Minibinder design against a Burkholderia ubonensis multi-ubiquitin domain-containing protein

An alanine near the end of a short helix marked the middle of the binding site on the target, a multi-ubiquitin domain-containing protein from Burkholderia ubonensis. The binder was a three-helix design of 64 residues. All structures and binding outcomes here were predictions, with no measurements behind them.

Target sequence: MDEQQVVDVAGGNEHHPVSIAVEVNDERVVLNERRVTGSQIKATAIAQAVPIQLSFQLILKRPGEASKVIGDDEAVTVHDGMVFKAIPADDNS

Starting binder sequence: SPEEEEAKIDAKLPIEDLEIVLEFIKMLLYNMAGEKGSPLYKKLERRYKVTRRTLAKKKAAAAQ

Predicted complex (target, then binder):
């Protein structure tokens, strides 16, 4: 049950709790902010029992488009039903 | 049980990841102080305790 979204100045319609349900590796993850970074998405997923690691590469699956890699510090505006995959990164550190 | 499932997840994480996750959970709980009765808040409190225990175990094992 959401109020009408107002897309002008941030915070106008965010006086009530925000609950946005996304998927990470086919698991439901609830976010409490609309704008979150890739590391926050992964950390929240881990906190909600998704079996991933922070070193995994976060990928946003987009219908009809190429998948997008989300950087750890890259901010993402999230919506209900977004689908992410977190896959092991073969990183040399 | 939820605690067992969470412990299995944490067991797979390296120490540095567990430290980062703990910091994030602590920040989330602080930001949700007005929602202490919510299911998500309670889940995050439980997760914090499980993750702290696992981190302590991993640090002790690494010191052997």
């Amino acid at each position: 049950m959401d109020e009408q979204q107002v897309v002008d100045v941030a915070g106008g319609n965010e006086h009530h709790p925000v609950s946005i349900a996304v998927e990470v590796n086919d698991e439901r993850v609830v976010l409490n902010e609309r704008r979150v970074t890739g590391s926050q998405i992964k950390a929240t997923a881990i906190a909600q029992a998704v079996p991933i690691q922070l070193s995994f590469q976060l990928i946003l699956k987009r219908p009809g488009e190429a998948s997008k890699v989300i950087g750890d510090d890259e901010a993402v505006t999230v919506h209900d039903g977004m689908v992410f995959k977190a896959i092991p990164a073969d990183d040399n550190s | 049980s939820p605690e067992e499932e969470e412990a299995k997840i944490d067991a797979k994480l390296p120490i540095e990841d567990l430290e980062i996750v703990l910091e994030f959970i602590k920040m989330l709980l602080y930001n949700m102080a007005g929602e202490k009765g919510s299911p998500l808040y309670k889940k995050l409190e439980r997760r914090y305790k499980v993750t702290r225990r696992t981190l302590a175990k991993k640090k002790a094992a690494a010191a052997q």

That alanine, target Ala47, initially met Ile25 from the binder's second helix and Arg47 from its third. The second helix also lay against target Gln40, Ala43, Ile46 and Leu54, while the first reached target Ala49, Pro51 and Gln53.

In trial 1, P14G+E35I appeared unfavorable to predicted binding. Both positions lay in binder loops, where Pro14 had grazed target Gln53 and Glu35 had rested on target Pro17. The variant had no reliable bound arrangement. Glycine may have loosened one loop, or isoleucine suited the other poorly, and the starting design was retained.

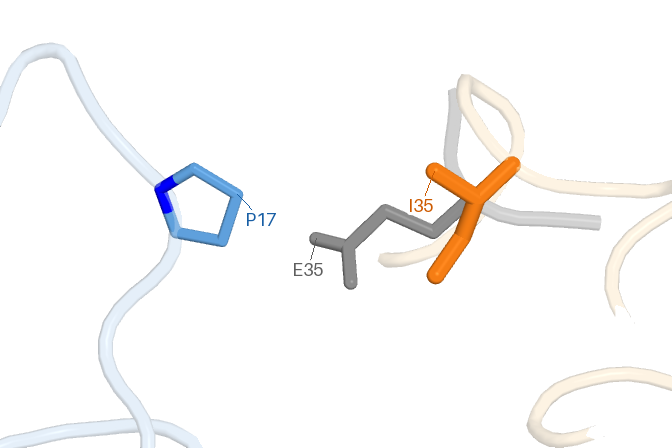
E35I near target Pro17, with the variant laid onto the earlier pose, the old side chain gray, the new one orange and the target residue blue. Only one of the repeated predictions is pictured each time, with dashes for its possible hydrogen bonds; the text goes by what most predictions agree on, which may be fewer bonds.

In trial 2, M27Q+L28V yielded a tighter predicted binder. In the second helix, Met27 had brushed target Gln40, and Leu28 target Asn32 and Thr44. Afterward Gln27 made no lasting contact and Val28 only skimmed Asn32, so the contacts did not explain the gain. Both changes were carried forward.

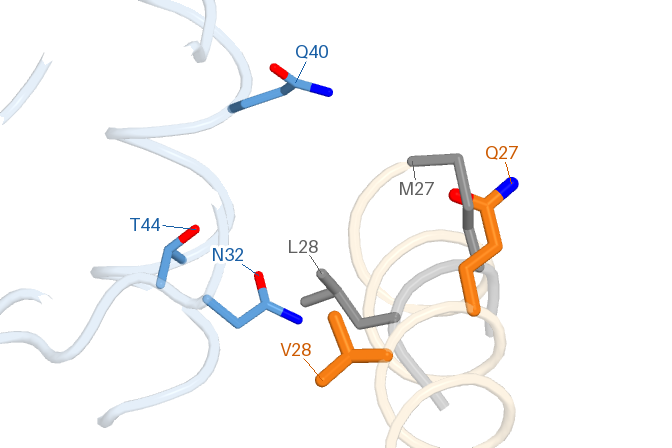
M27Q+L28V with target Asn32, Gln40 and Thr44.

Judged against the best design so far, the F24M+K59E variant of trial 3 had a far looser modelled hold. Phe24, in the second helix, had covered target Ala43 and Thr44, whereas Lys59, in the third, had no stable partner on the target. The variant could not be placed with confidence and was dropped, with position 24 the likelier cause.

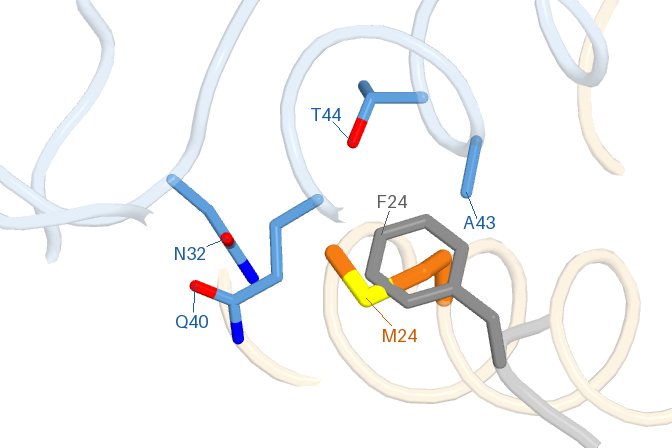
F24M with target Asn32, Gln40, Ala43 and Thr44.

Trial 4 was F24M alone, and the computed verdict was a severely impaired binder. The packing against target Ala43 and Thr44 again gave way to an uncertain pose. Exchanging the rigid ring for a flexible chain was thus enough to do the damage in this background, and Phe24 stayed.

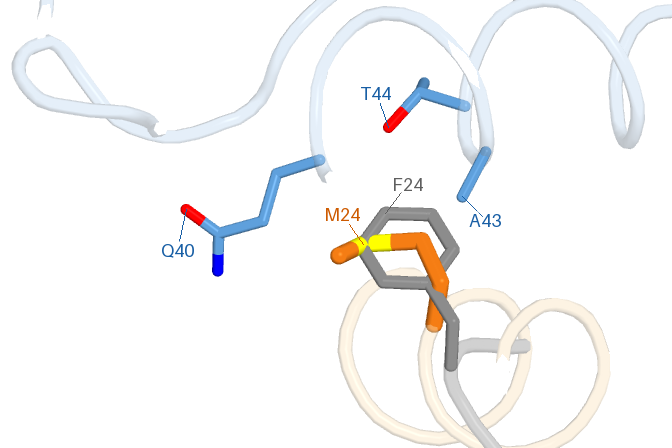
F24M with target Gln40, Ala43 and Thr44.

For T54V, in trial 5, the prediction was impaired binding. The change replaced a hydroxyl with a methyl group in the third helix. Neither residue touched the target steadily, leaving the loss unexplained by contacts, and the variant was set aside.

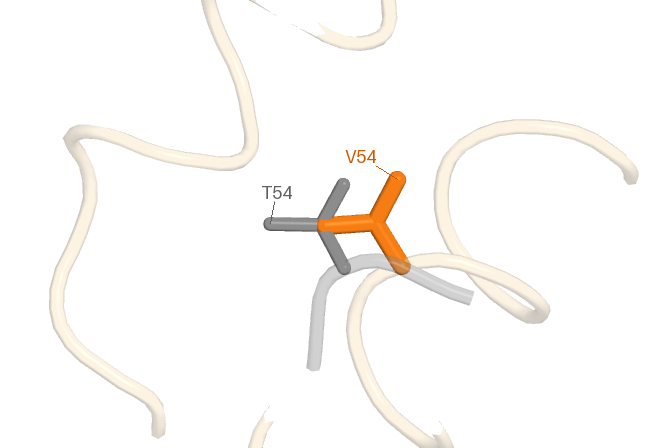
T54V, with no target residue close enough to draw.

In trial 6, R47M seemed strongly unfavorable to modelled binding. Binder Arg47 had hydrogen-bonded to the backbone of target Ile46 and leaned on target Ala47. Backbone carbonyls near a helix end are often free to accept such bonds, but a methionine side chain cannot donate one. That probably explained why no dependable pose emerged, and arginine was kept.

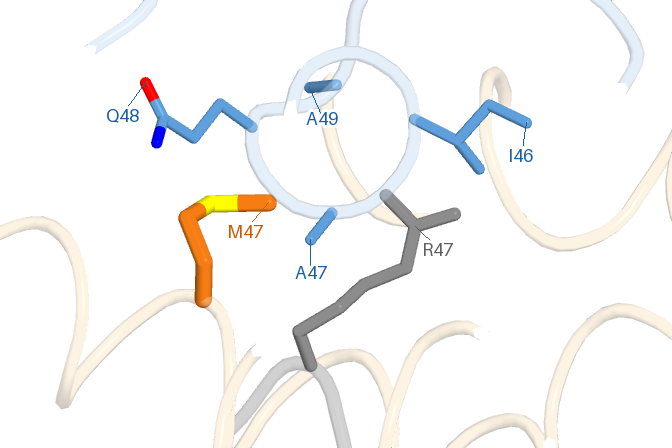
R47M with target Ile46, Ala47, Gln48 and Ala49.

Applied in trial 7, F24L gave a binder predicted to be tighter. Leu24 preserved the contacts with target Ala43 and Thr44 and added Gln40, while binder Val21 gained packing against target Ala43 and Ala47. The smaller hydrophobic side chain may have let the two helices fit together more closely. This became the best design so far.

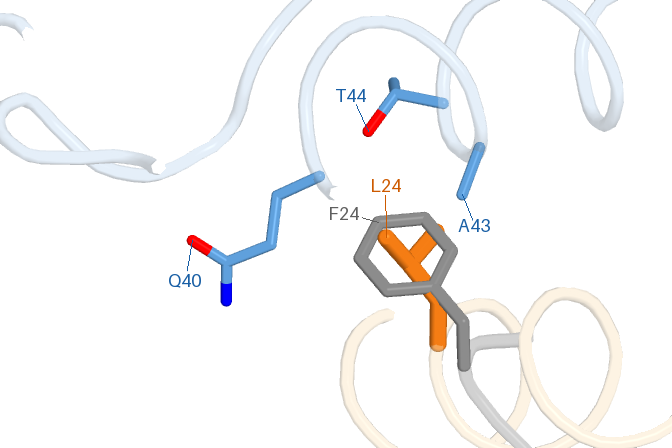
F24L with target Gln40, Ala43 and Thr44.

Compared with that design, the V21L variant of trial 8 had a much looser computed grip. Val21, in the second helix, had nestled among target Ala43, Ile46 and Ala47. Leucine left no trustworthy pose and was discarded, its extra length presumably too much for a snug space.

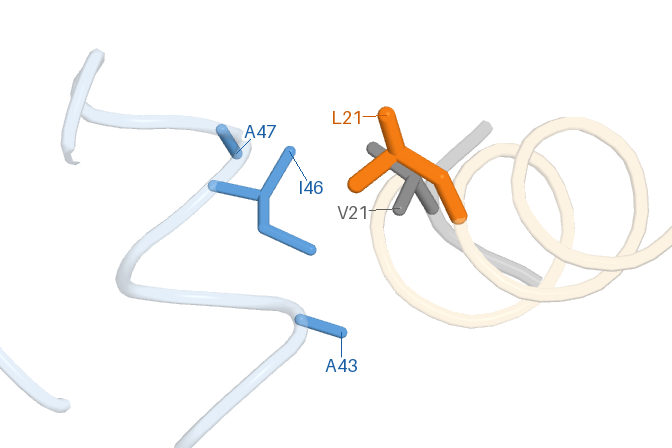
V21L with target Ala43, Ile46 and Ala47.

Trial 9 was V28L+T54V, and the predicted verdict was an improved binder. Where Val28 had grazed only target Asn32, Leu28 also brushed Ala47 and Gln48, while position 54 still made no steady contact. The pose shifted, bringing binder Glu6 and Arg47 against target Ala49 and taking binder Val21 off target Ala43. Both changes were kept. Since T54V alone had hurt, the gain may have come from the restored leucine or from the combination.

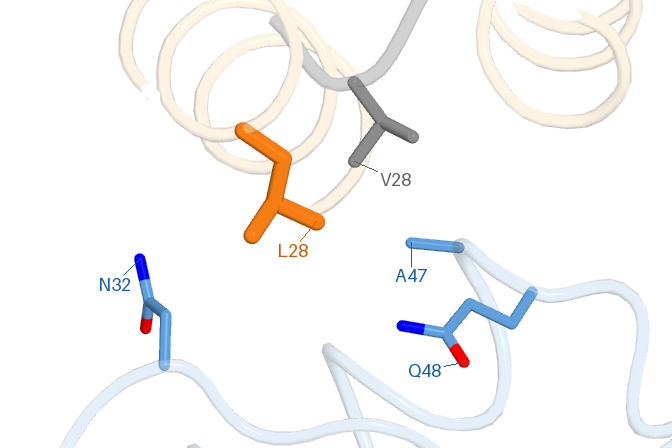
V28L with target Asn32, Ala47 and Gln48.

The prediction for L13F, in trial 10, was greatly impaired binding. Leu13, in the loop after the binder's first helix, had lain against target Gln53. With phenylalanine the binder found no convincing placement, perhaps because the ring was too bulky to sit beside the target's loop. Leucine remained.

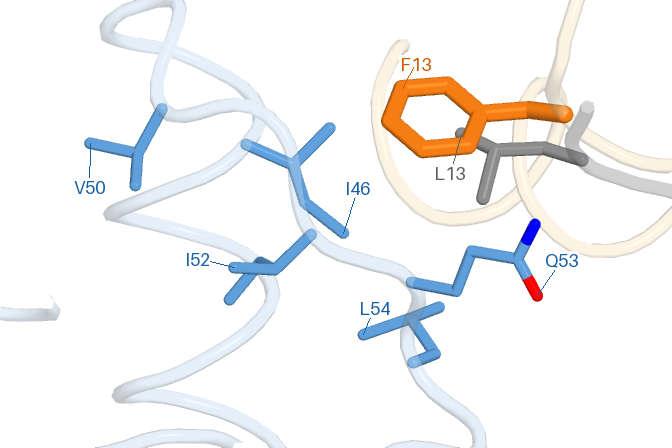
L13F with target Ile46, Val50, Ile52, Gln53 and Leu54.

In trial 11, K12E appeared highly unfavorable to computed binding. At this first-helix position, lysine and glutamate alike only skimmed target Gln53, but binder Glu6 lost its contact with target Ala49. Reversing the charge may have been costly against a target that is acidic overall, or may have unsettled the binder's own acidic helix. The change was dropped.

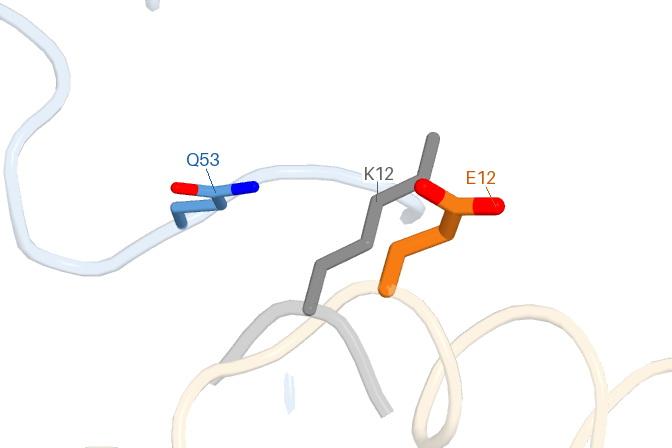
K12E with target Gln53.

In trial 12, L24M yielded a tighter modelled binder and was carried forward. Leu24 had by then been resting on target Ala43 and Thr44, and Met24 reached Gln40 as well. Binder Leu28 gained packing on target Thr44 and binder Asn31 on target Asn32, although binder Leu44 eased away from target Ala47. Methionine had fared badly alongside Val28 and Thr54, so its fit here probably depended on the changes and shifted pose of trial 9.

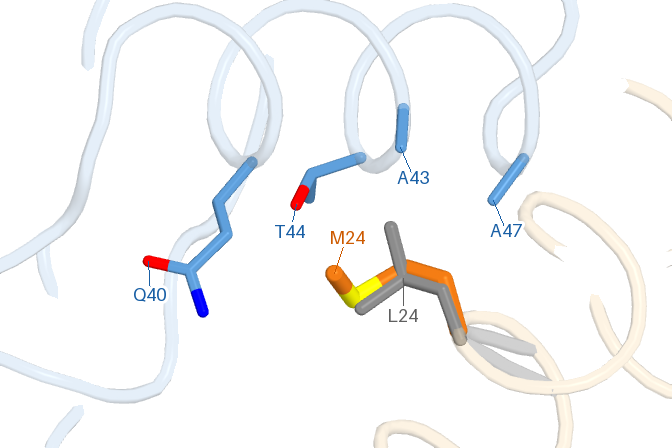
L24M with target Gln40, Ala43, Thr44 and Ala47, the old binder laid onto the new pose.

Against the best design so far, the predicted hold of E6D+K12Q in trial 13 was neither clearly firmer nor looser. In the first helix, Gln12 turned a glancing contact with target Gln53 into packing and a hydrogen bond, while the shorter Asp6 scarcely reached target Ala49. Binder Met24 also traded target Gln40 for Ala47. Gains and losses may have cancelled, and neither change was adopted.

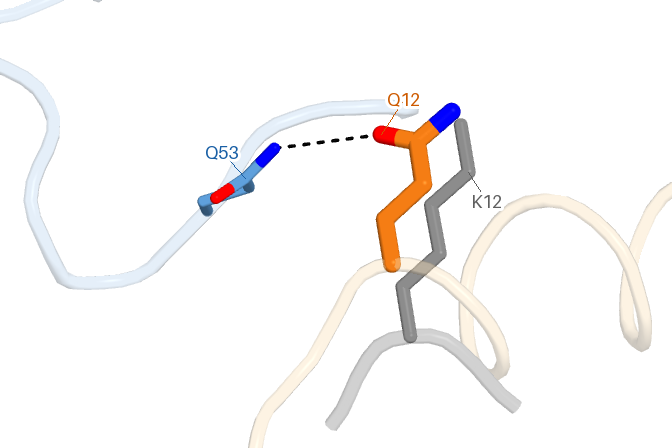
K12Q with target Gln53.

Trial 14 was G34H+Y48H, and the computed verdict was a roughly equivalent binder. Loop residue Gly34 had made no regular contact, and His34 merely brushed target His16 and Pro17. Position 48, in the binder's third helix, engaged the target with neither side chain. Such peripheral changes apparently added little, and they were not kept.

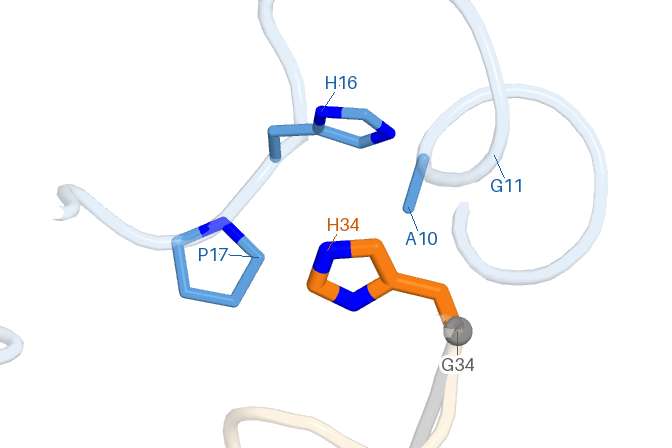
G34H with target Ala10, Gly11, His16 and Pro17, the old binder laid onto the new pose.

For D17L, in trial 15, the prediction was sharply impaired binding. Asp17, early in the second helix, had sat against target Leu54 and, in the starting design, had also hydrogen-bonded to its backbone. Leucine gave no credible pose and was rejected. Despite the hydrophobic neighbor, a short polar group may have better suited the target backbone there.

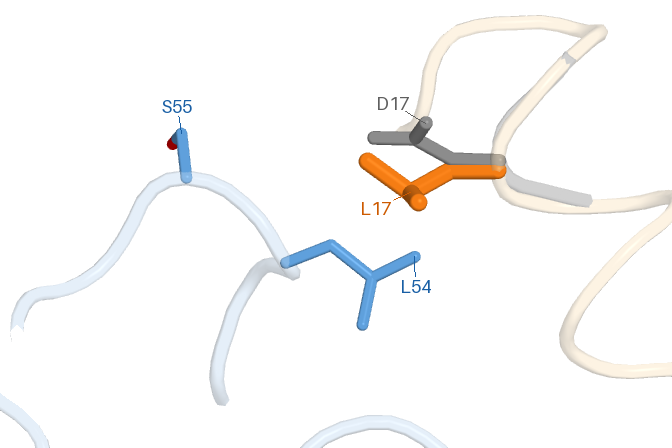
D17L with target Leu54 and Ser55, the variant laid onto the earlier pose.

In trial 16, I25R+L28I seemed very unfavorable to predicted binding. Binder Ile25 had covered target Ala47 and binder Leu28 had met target Thr44, but the variant could not be positioned reliably. Burying a long, charged arginine against alanine was a plausible cause, though isoleucine's different branching at position 28 could have contributed. The pair was discarded.

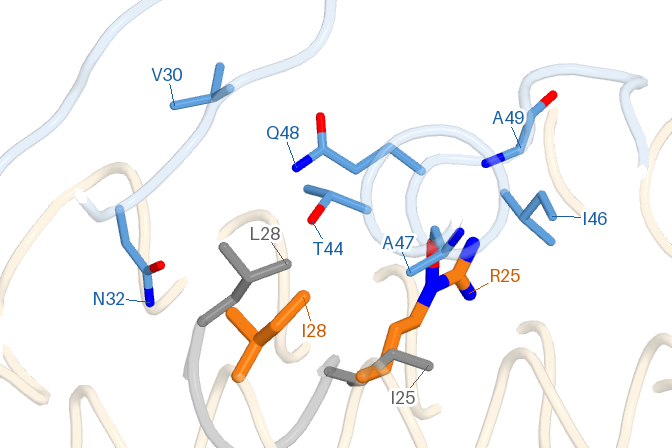
I25R+L28I with target Val30, Asn32, Thr44, Ile46, Ala47, Gln48 and Ala49.

Judged against the best design so far, the L44A+K49E variant of trial 17 had a far looser modelled hold. In the third helix, Ala44 lost leucine's light contact with target Ala47 and Gln48, while position 49 had no steady contact before or after. The pose moved, and binder Glu6, Leu28 and Leu40 lost their packing on target Ala49, Thr44 and Val30, respectively. Lost support between the binder's helices or added negative charge could have been responsible, and neither change was retained.

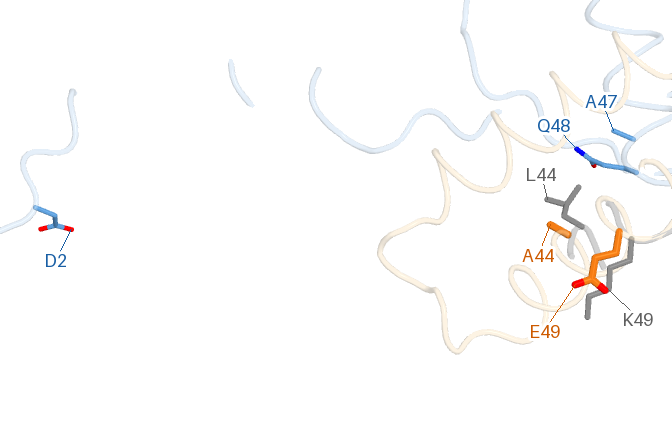
L44A+K49E with target Asp2, Ala47 and Gln48.

The best design overall came from trial 12. It differed from the start by F24M+M27Q+T54V, had a confidently modelled interface and was predicted to bind far better.

Final binder sequence: SPEEEEAKIDAKLPIEDLEIVLEMIKQLLYNMAGEKGSPLYKKLERRYKVTRRVLAKKKAAAAQ

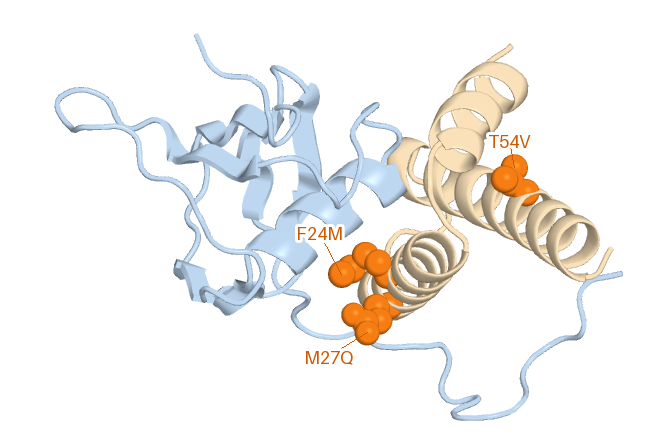
The whole final complex, with the target pale blue, the binder pale orange and side chains that differ from the start as orange spheres.

The predictions favored a closely fitted hydrophobic face on the binder's second helix: Ile20 on target Leu54, a compact Val21 on Ile46, Ile25 on Ala47 and Leu28 on Thr44. Over target Gln40, Ala43 and Thr44, position 24 did better with leucine than phenylalanine, and with methionine only once Leu28 and Val54 were present. Around that face, the favored binder had Arg47 and Lys43 donating hydrogen bonds to the backbone at the end of the target helix, a short polar Asp17 beside target Leu54, and aliphatic Ile9, Leu13 and Leu40 on the flanks. The predictions argued against extra bulk at binder positions 13 and 21, hydrophobic replacements at 17 and 47, and negative charge at 12. Arginine at 25 and alanine at 44 also looked risky, although each was tried only as part of a pair.